Side-chain preferences of a nanobody designed against an EFTu-like domain

The target is a translation elongation factor EFTu-like domain-containing protein, or possibly one domain of it, with the sequence: MVEEKIGIVEHFFTNVSVAAIKITDGELKVGDTVHFVGATTDFKQKIDSMEINRVPVQSVKPGDDVGIKVKERVREHDVVYKVPEE

The starting binder is a 120-residue nanobody with the sequence: QVQLQESGGGLVQPGGSLRLSCTASESLSRLLRMGWYRQISGKERELVARIFIALGLADYSDSVKGRFTITRDNTKNTVYLQMNSLKRGDTAVYYCNAKERSIIDGPDIWGQGTQVTVSS

Predicted structure:
């Protein structure tokens, strides 16, 4: 099954390990698995929470900027893919 | 097309405080980030503080952490830089900076700059 691009990393907040992600395509929901891919980045992570303006949200759509706590460092311009279920 | 209008610079003694303001010509919700850079004479422009509008999170350079605070007032389309415990090394031209939210990266937007001078 093919991973679909859903967004791009805009910034990484080192002190809280949060990625700022611009959603460009599709939809992302809590419980989805994403794949961060870049020159120095390659890992998958299940989304346990997402925040906009420090308030939890359950889903995001194209045009949204969202904060997601990540288990590994990401870099600006890394691409975010949605990993299909099953 | 977003335009930035700065104010609040001036002369202050070491240990004093100043508050800079920067007002955007459009809603802050149109911006990815907004904040302040400074240029110390003889050096390149450097980040001071910025806030990422949608997330409500801010970055600070190490040299200003604990002394400077960036805040925003969405109803006035304005960000503020509260600068406390000012040191002679904070003397610089301070530039308001913003980036519009877009699907494709666009250029940064700059204010004209305001002088902050810390001197006895």
């Amino acid at each position: 099954m093919v991973e679909e691009k859903i967004g791009i990393v805009e910034h990484f907040f080192t002190n809280v390990s949060v990625a700022a992600i611009k959603i460009t395509d599709g939809e992302l929901k809590v419980g989805d698995t994403v794949h961060f891919v870049g020159a120095t980045t390659d890992f998958k992570q299940k989304i346990d929470s997402m925040e906009i303006n420090r308030v939890p949200v359950q889903s995001v759509k194209p045009g949204d900027d969202v904060g997601i706590k990540v288990k590994e460092r990401v870099r600006e311009h890394d691409v975010v893919y949605k990993v299909p279920e099953e | 097309q977003v335009q930035l209008q700065e104010s609040g610079g001036g002369l202050v003694q070491p240990g004093g405080s100043l508050r800079l303001s920067c007002t955007a010509s459009e809603s802050l919700s149109r911006l990815l980030r907004m904040g302040w850079y400074r240029q110390i004479s003889g050096k390149e422009r450097e980040l001071v503080a910025r806030i990422f509008i949608a997330l409500g999170l801010a970055d600070y350079s190490d040299s200003v952490k604990g002394r400077f605070t960036i805040t925003r007032d969405n109803t006035k389309n304005t960000v503020y830089l509260q600068m406390n415990s000012l040191k002679r090394g904070d003397t610089a031209v301070y530039y308001c900076n913003a980036k519009e939210r877009s699907i494709i990266d666009g250029p940064d937007i700059w204010g004209q700059g305001t002088q902050v001078t810390v001197s006895s």

Residues are numbered sequentially along each chain, without an antibody numbering scheme. The site lies mostly on target strands, where F13, V18, A20, V66 and G67 form a nonpolar patch, accompanied by the polar E10, H11, K22 and D65 and a loop bearing N53 and R54. The binder's CDR2 covers the patch, while CDR1 lies by target E10 and CDR3 by target K22 and D65. All structures and outcomes here are computed predictions, and none is a measurement. Each trial is compared with the parent, the best design up to that point.

The first trial combines L to Y at position 32, F to I at position 52, L to P at position 55 and A to L at position 58. Binder L32 rests against target E10, F52 against target H11 and F13, and A58 grazes F13. Binder L55 covers much of the patch and shares a backbone hydrogen bond with target R54. This variant is predicted to bind more loosely and is dropped. It has no reliable placement on the target. Proline lacks an amide hydrogen and may disturb the backbone pairing, but no mutation can be blamed individually.

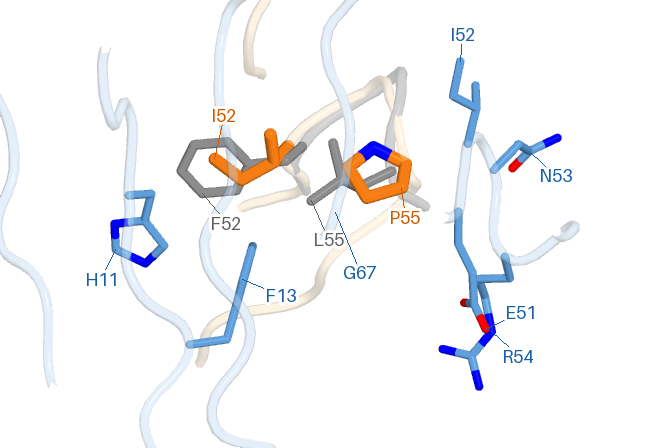
L to P at position 55 and F to I at position 52, overlaid on the parent's pose, with old side chains gray, new ones orange and target residues, including H11, F13 and R54, blue. Here and below, any dashes link polar atoms that lie close in one sampled model; a bond that most other predictions lack is treated as absent in the text.

The second trial makes L to I at position 32, A to T at position 58, R to N at position 101 and S to R at position 102. Binder L32 and A58 lie by target E10 and F13, respectively. Binder R101 forms a salt bridge with target D65 and a hydrogen bond to the target G63 backbone, and the binder's S102 backbone bonds to target K22. Evaluated together, these mutations hurt predicted binding and are discarded. The resulting pose is uncertain. Losing the arginine's charge is one plausible cost, though it is not tested alone.

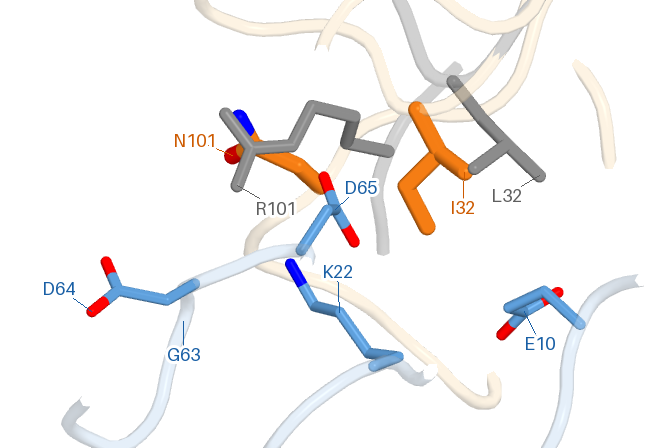
R to N at position 101 and L to I at position 32, with target E10, K22, G63 and D65.

Binder G56 makes only glancing contact with target N53 and R54. When G to L at position 56 is applied, binding is expected to weaken, so glycine stays. The model cannot place the variant with confidence. A branched, purely aliphatic side chain may be a poor partner for this polar loop.

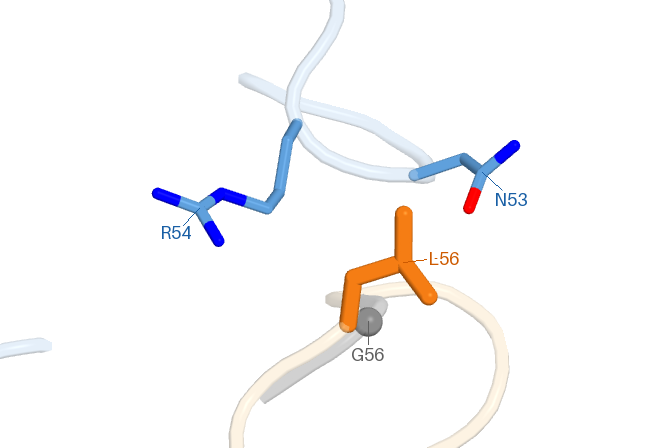
G to L at position 56, beside target N53 and R54.

In CDR3, I to E at position 103 replaces a residue that just brushes target K22. Here the predicted advantage goes to the parent, which is retained. Glutamate could in principle pair with the lysine, but no dependable pose emerges, and the contacts leave the result unexplained.

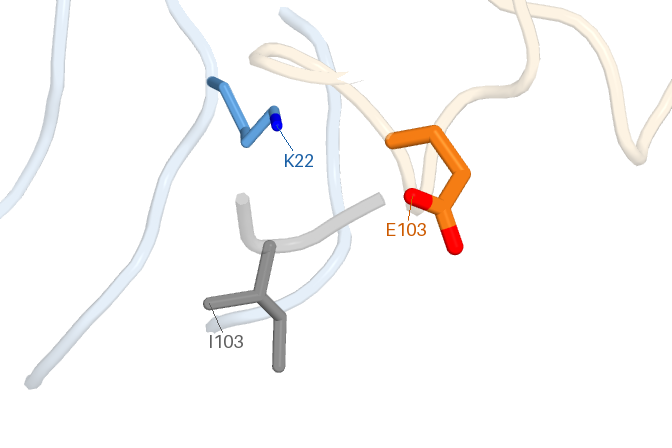
I to E at position 103, overlaid on the parent's pose near target K22.

The fifth trial combines L to F at position 31, L to T at position 32, A to S at position 54 and I to D at position 104. Binder L31 has no steady contact, L32 leans on target E10, and I104 grazes target K22. Binder A54 pairs its backbone with that of target N53 and touches target D65. Carrying these mutations, the binder forms a stronger predicted interaction and becomes the parent. T32 now touches and hydrogen-bonds to target D65, S54 keeps the alanine's contacts, and F31 and D104 remain peripheral. Elsewhere, binder R50 gains a salt bridge with target E76, while binder L55 loses its backbone bond to R54 and binder D59 its contact with F13. A hydroxyl suits a carboxylate, so T32 may contribute, but the gain belongs to the whole set.

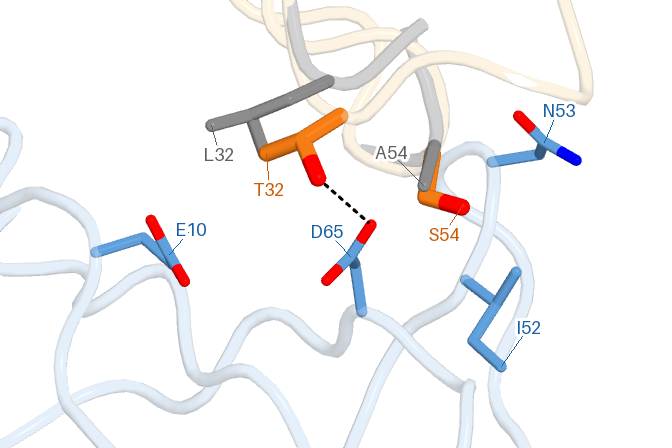
A to S at position 54 and L to T at position 32, with target E10, I52, N53 and D65.

In this parent, G56 only skims target R54. With G to D at position 56 in place, the binder is predicted to outperform the parent, and the mutation is carried forward. D56 lies against R54, forming a salt bridge and a backbone hydrogen bond with it. The likely benefit is that a nearly idle position now engages the arginine, here through an opposite charge.

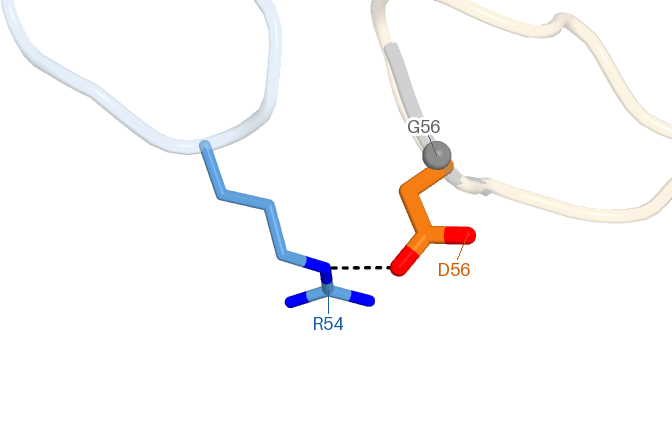
G to D at position 56, beside target R54.

The next mutation is A to F at position 58, where alanine lightly touches target F13. The variant binds more loosely in the model and is set aside. The ring gains no real contact with F13, while binder T32 loses its hydrogen bond to target D65 and binder L55 its packing against F13. The added bulk may unsettle the binding loops.

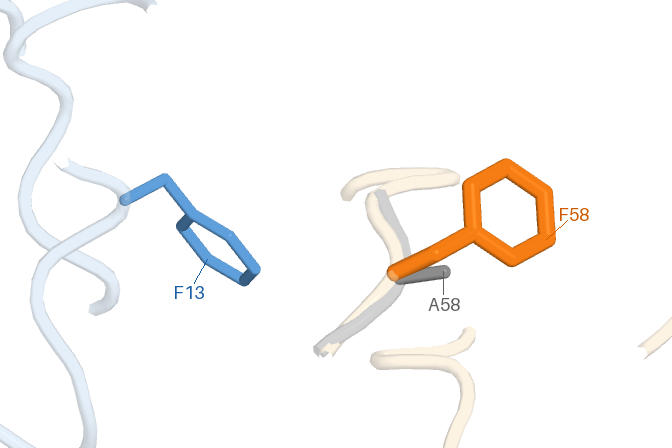
A to F at position 58, near target F13.

Binder L57 sits against target F13 and V18. On evaluation, L to F at position 57 hurts predicted binding severely, and leucine is kept. No trustworthy pose is found. Since both residues are hydrophobic, the problem is probably shape, with a rigid ring unable to fit where leucine does.

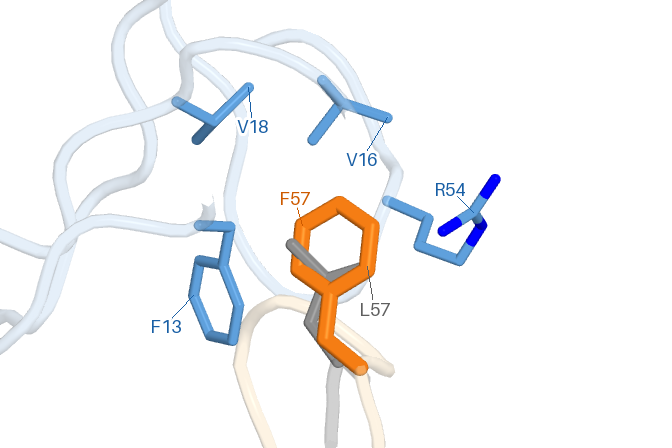
L to F at position 57, with target F13, V16, V18 and R54.

Binder D56 holds target R54 through packing, a backbone hydrogen bond and a salt bridge. When D to N at position 56 is applied, the interaction is expected to weaken, so the parent stands. N56 scarcely reaches R54, and a new hydrogen bond from binder R50 to target H11 does not compensate. As asparagine and aspartate are similar in size, a side chain this short appears to need its charge to hold the arginine.

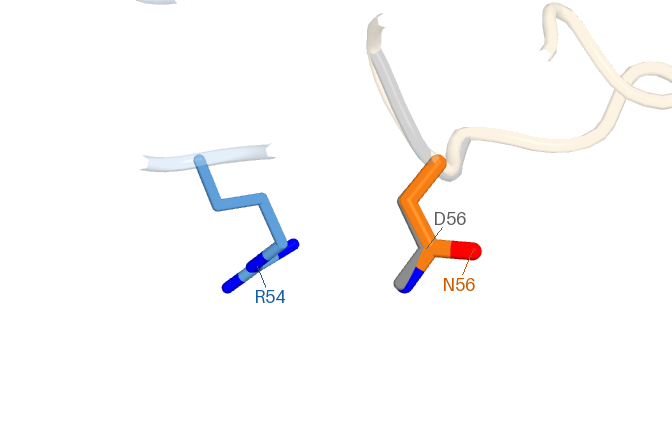
D to N at position 56, beside target R54.

The tenth trial makes D to F at position 59, where aspartate touches and hydrogen-bonds to target H11. The computed comparison gives a large advantage to the parent, which is retained. The variant's placement is unresolved. Phenylalanine cannot reproduce a side-chain hydrogen bond to histidine, and its size may add to the cost.

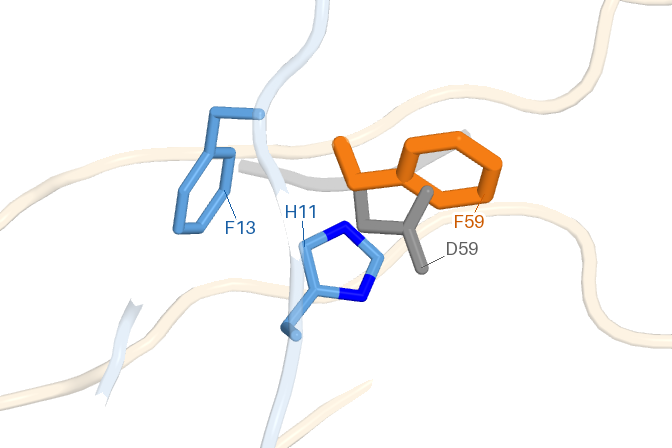
D to F at position 59, with target H11 and F13.

In CDR1, R33 makes marginal contact with target E10. Carrying R to Y at position 33, the binder forms a modelled interaction stronger than the parent's and takes its place. Y33 has no steady target contact, but binder F52 now also reaches target A20. The effect is therefore probably indirect, perhaps through the way CDR1 supports CDR2.

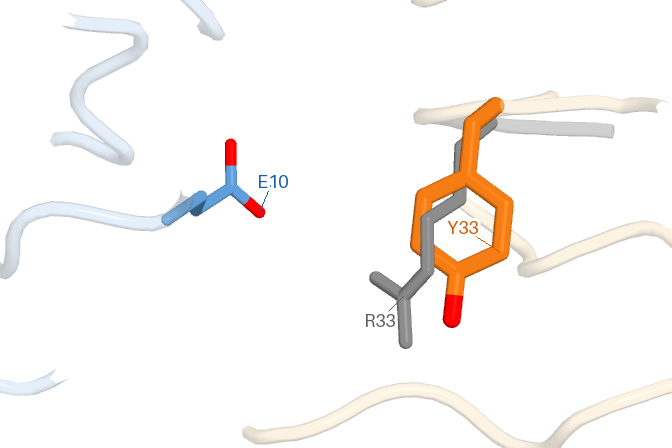
R to Y at position 33, near target E10.

The neighboring binder residue, M34, makes no lasting contact with the target. With M to V at position 34 in place, the binder roughly matches the parent in predicted binding, and methionine is retained. Valine also stays out of the interface, which probably explains the indifference.

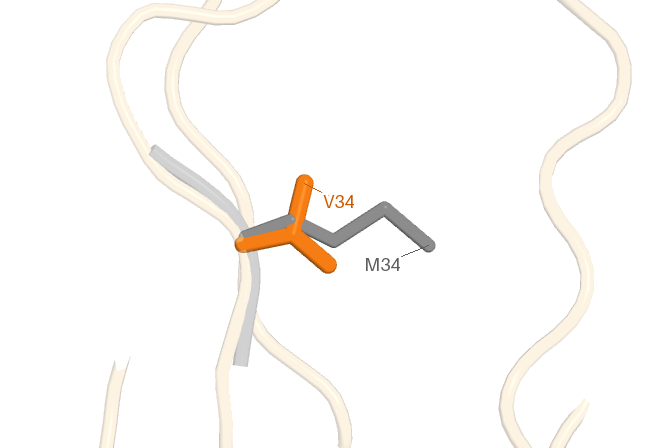
M to V at position 34, with no target residue close enough to be drawn.

The following mutation, D to Y at position 56, replaces the aspartate that forms a salt bridge and a backbone hydrogen bond with target R54. This variant is predicted to bind more tightly and becomes the parent. Y56 gives up those bonds and lies against both N53 and R54 of the target. An aromatic face can pack well with flat amide and guanidinium groups, so broader contact may outweigh the charge pair. Leucine, tried on an earlier parent, and asparagine offer neither a ring nor a charge.

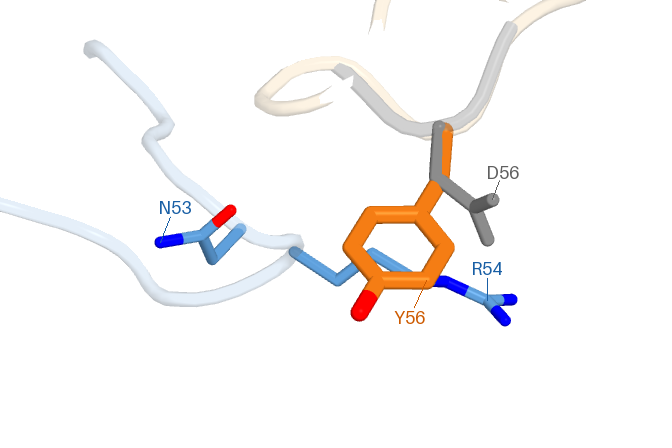
D to Y at position 56, beside target N53 and R54.

Binder S54 pairs its backbone with that of target N53 and by now also hydrogen-bonds to the target D65 backbone. When evaluated, S to N at position 54 greatly hurts computed binding and is rejected. N54 keeps the N53 pairing and touches target I52, but loses the bond to D65. The position probably has room only for a small residue, such as serine or the original alanine.

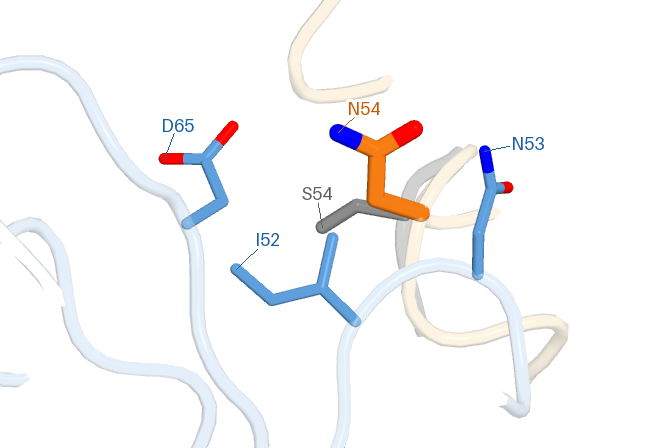
S to N at position 54, with target I52, N53 and D65.

Next, L to I at position 57 moves the branch point of the side chain resting on target F13 and V18. With this mutation applied, binding is expected to weaken, and leucine stays. I57 touches the same residues, while binder R50 gains a hydrogen bond to target H11 and binder L55 a contact with target D65. These contacts do not explain the loss, although the phenylalanine result also suggests a position sensitive to shape.

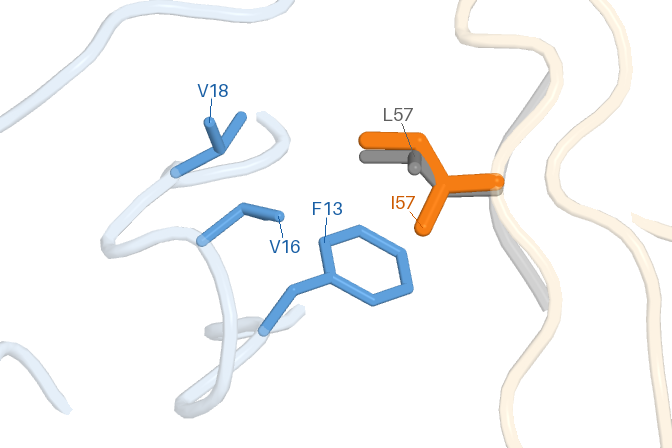
L to I at position 57, with target F13, V16 and V18.

Binder F52 lies against target H11, F13 and A20. Setting F to M at position 52 against the parent gives a large predicted advantage to the parent, so phenylalanine remains. M52 keeps F13 and A20 but exchanges H11 for target D65, and the pose shifts. Binder T32 loses its hold on D65, and binder S54 trades its bond to the D65 backbone for another to the same residue. Binder L55 gains contact with D65, and binder D59 with F13. The rigid ring seems to set the binder's orientation in a way that flexible methionine cannot.

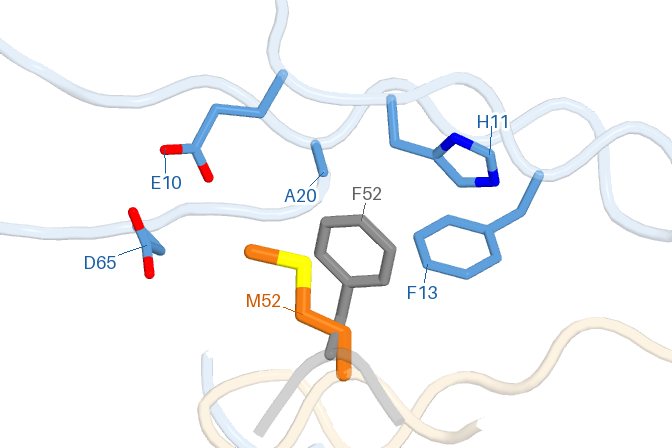
F to M at position 52, with target H11, F13, A20 and D65.

The best design overall comes from the thirteenth trial and differs from the start by F31, T32, Y33, S54, Y56 and D104. It is predicted to bind far better than the starting nanobody, with a confidently modelled interface. Its sequence is: QVQLQESGGGLVQPGGSLRLSCTASESLSRFTYMGWYRQISGKERELVARIFISLYLADYSDSVKGRFTITRDNTKNTVYLQMNSLKRGDTAVYYCNAKERSIDDGPDIWGQGTQVTVSS

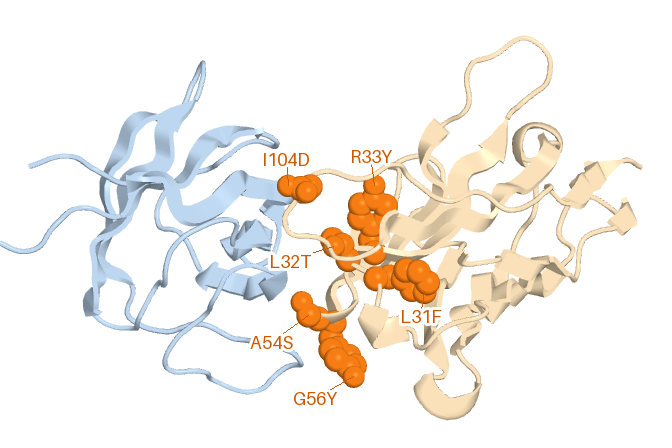
The final complex, with the target pale blue, the binder pale orange and the side chains that differ from the start as orange spheres.

The predictions favor a binder whose CDR2 covers the nonpolar patch around target F13, with an aromatic ring at position 52 and leucines at 55 and 57, although 55 is never varied alone. They favor a small residue such as serine at 54, and at 56 a side chain that engages the target's N53 and R54 loop, with tyrosine ahead of aspartate. Tyrosine is also preferred to arginine at 33, apparently indirectly.

Around this core, the favored model pairs binder D59 with target H11, binder T32 with target D65 and binder R50 with target E76. In CDR3, R101 meets target G63 and D65, and I103 rests on target T24 and P62. The predictions argue most strongly against methionine at 52, asparagine at 54 and phenylalanine at 57 or 59. They also disfavor leucine or asparagine at 56, isoleucine at 57, phenylalanine at 58 and glutamate at 103.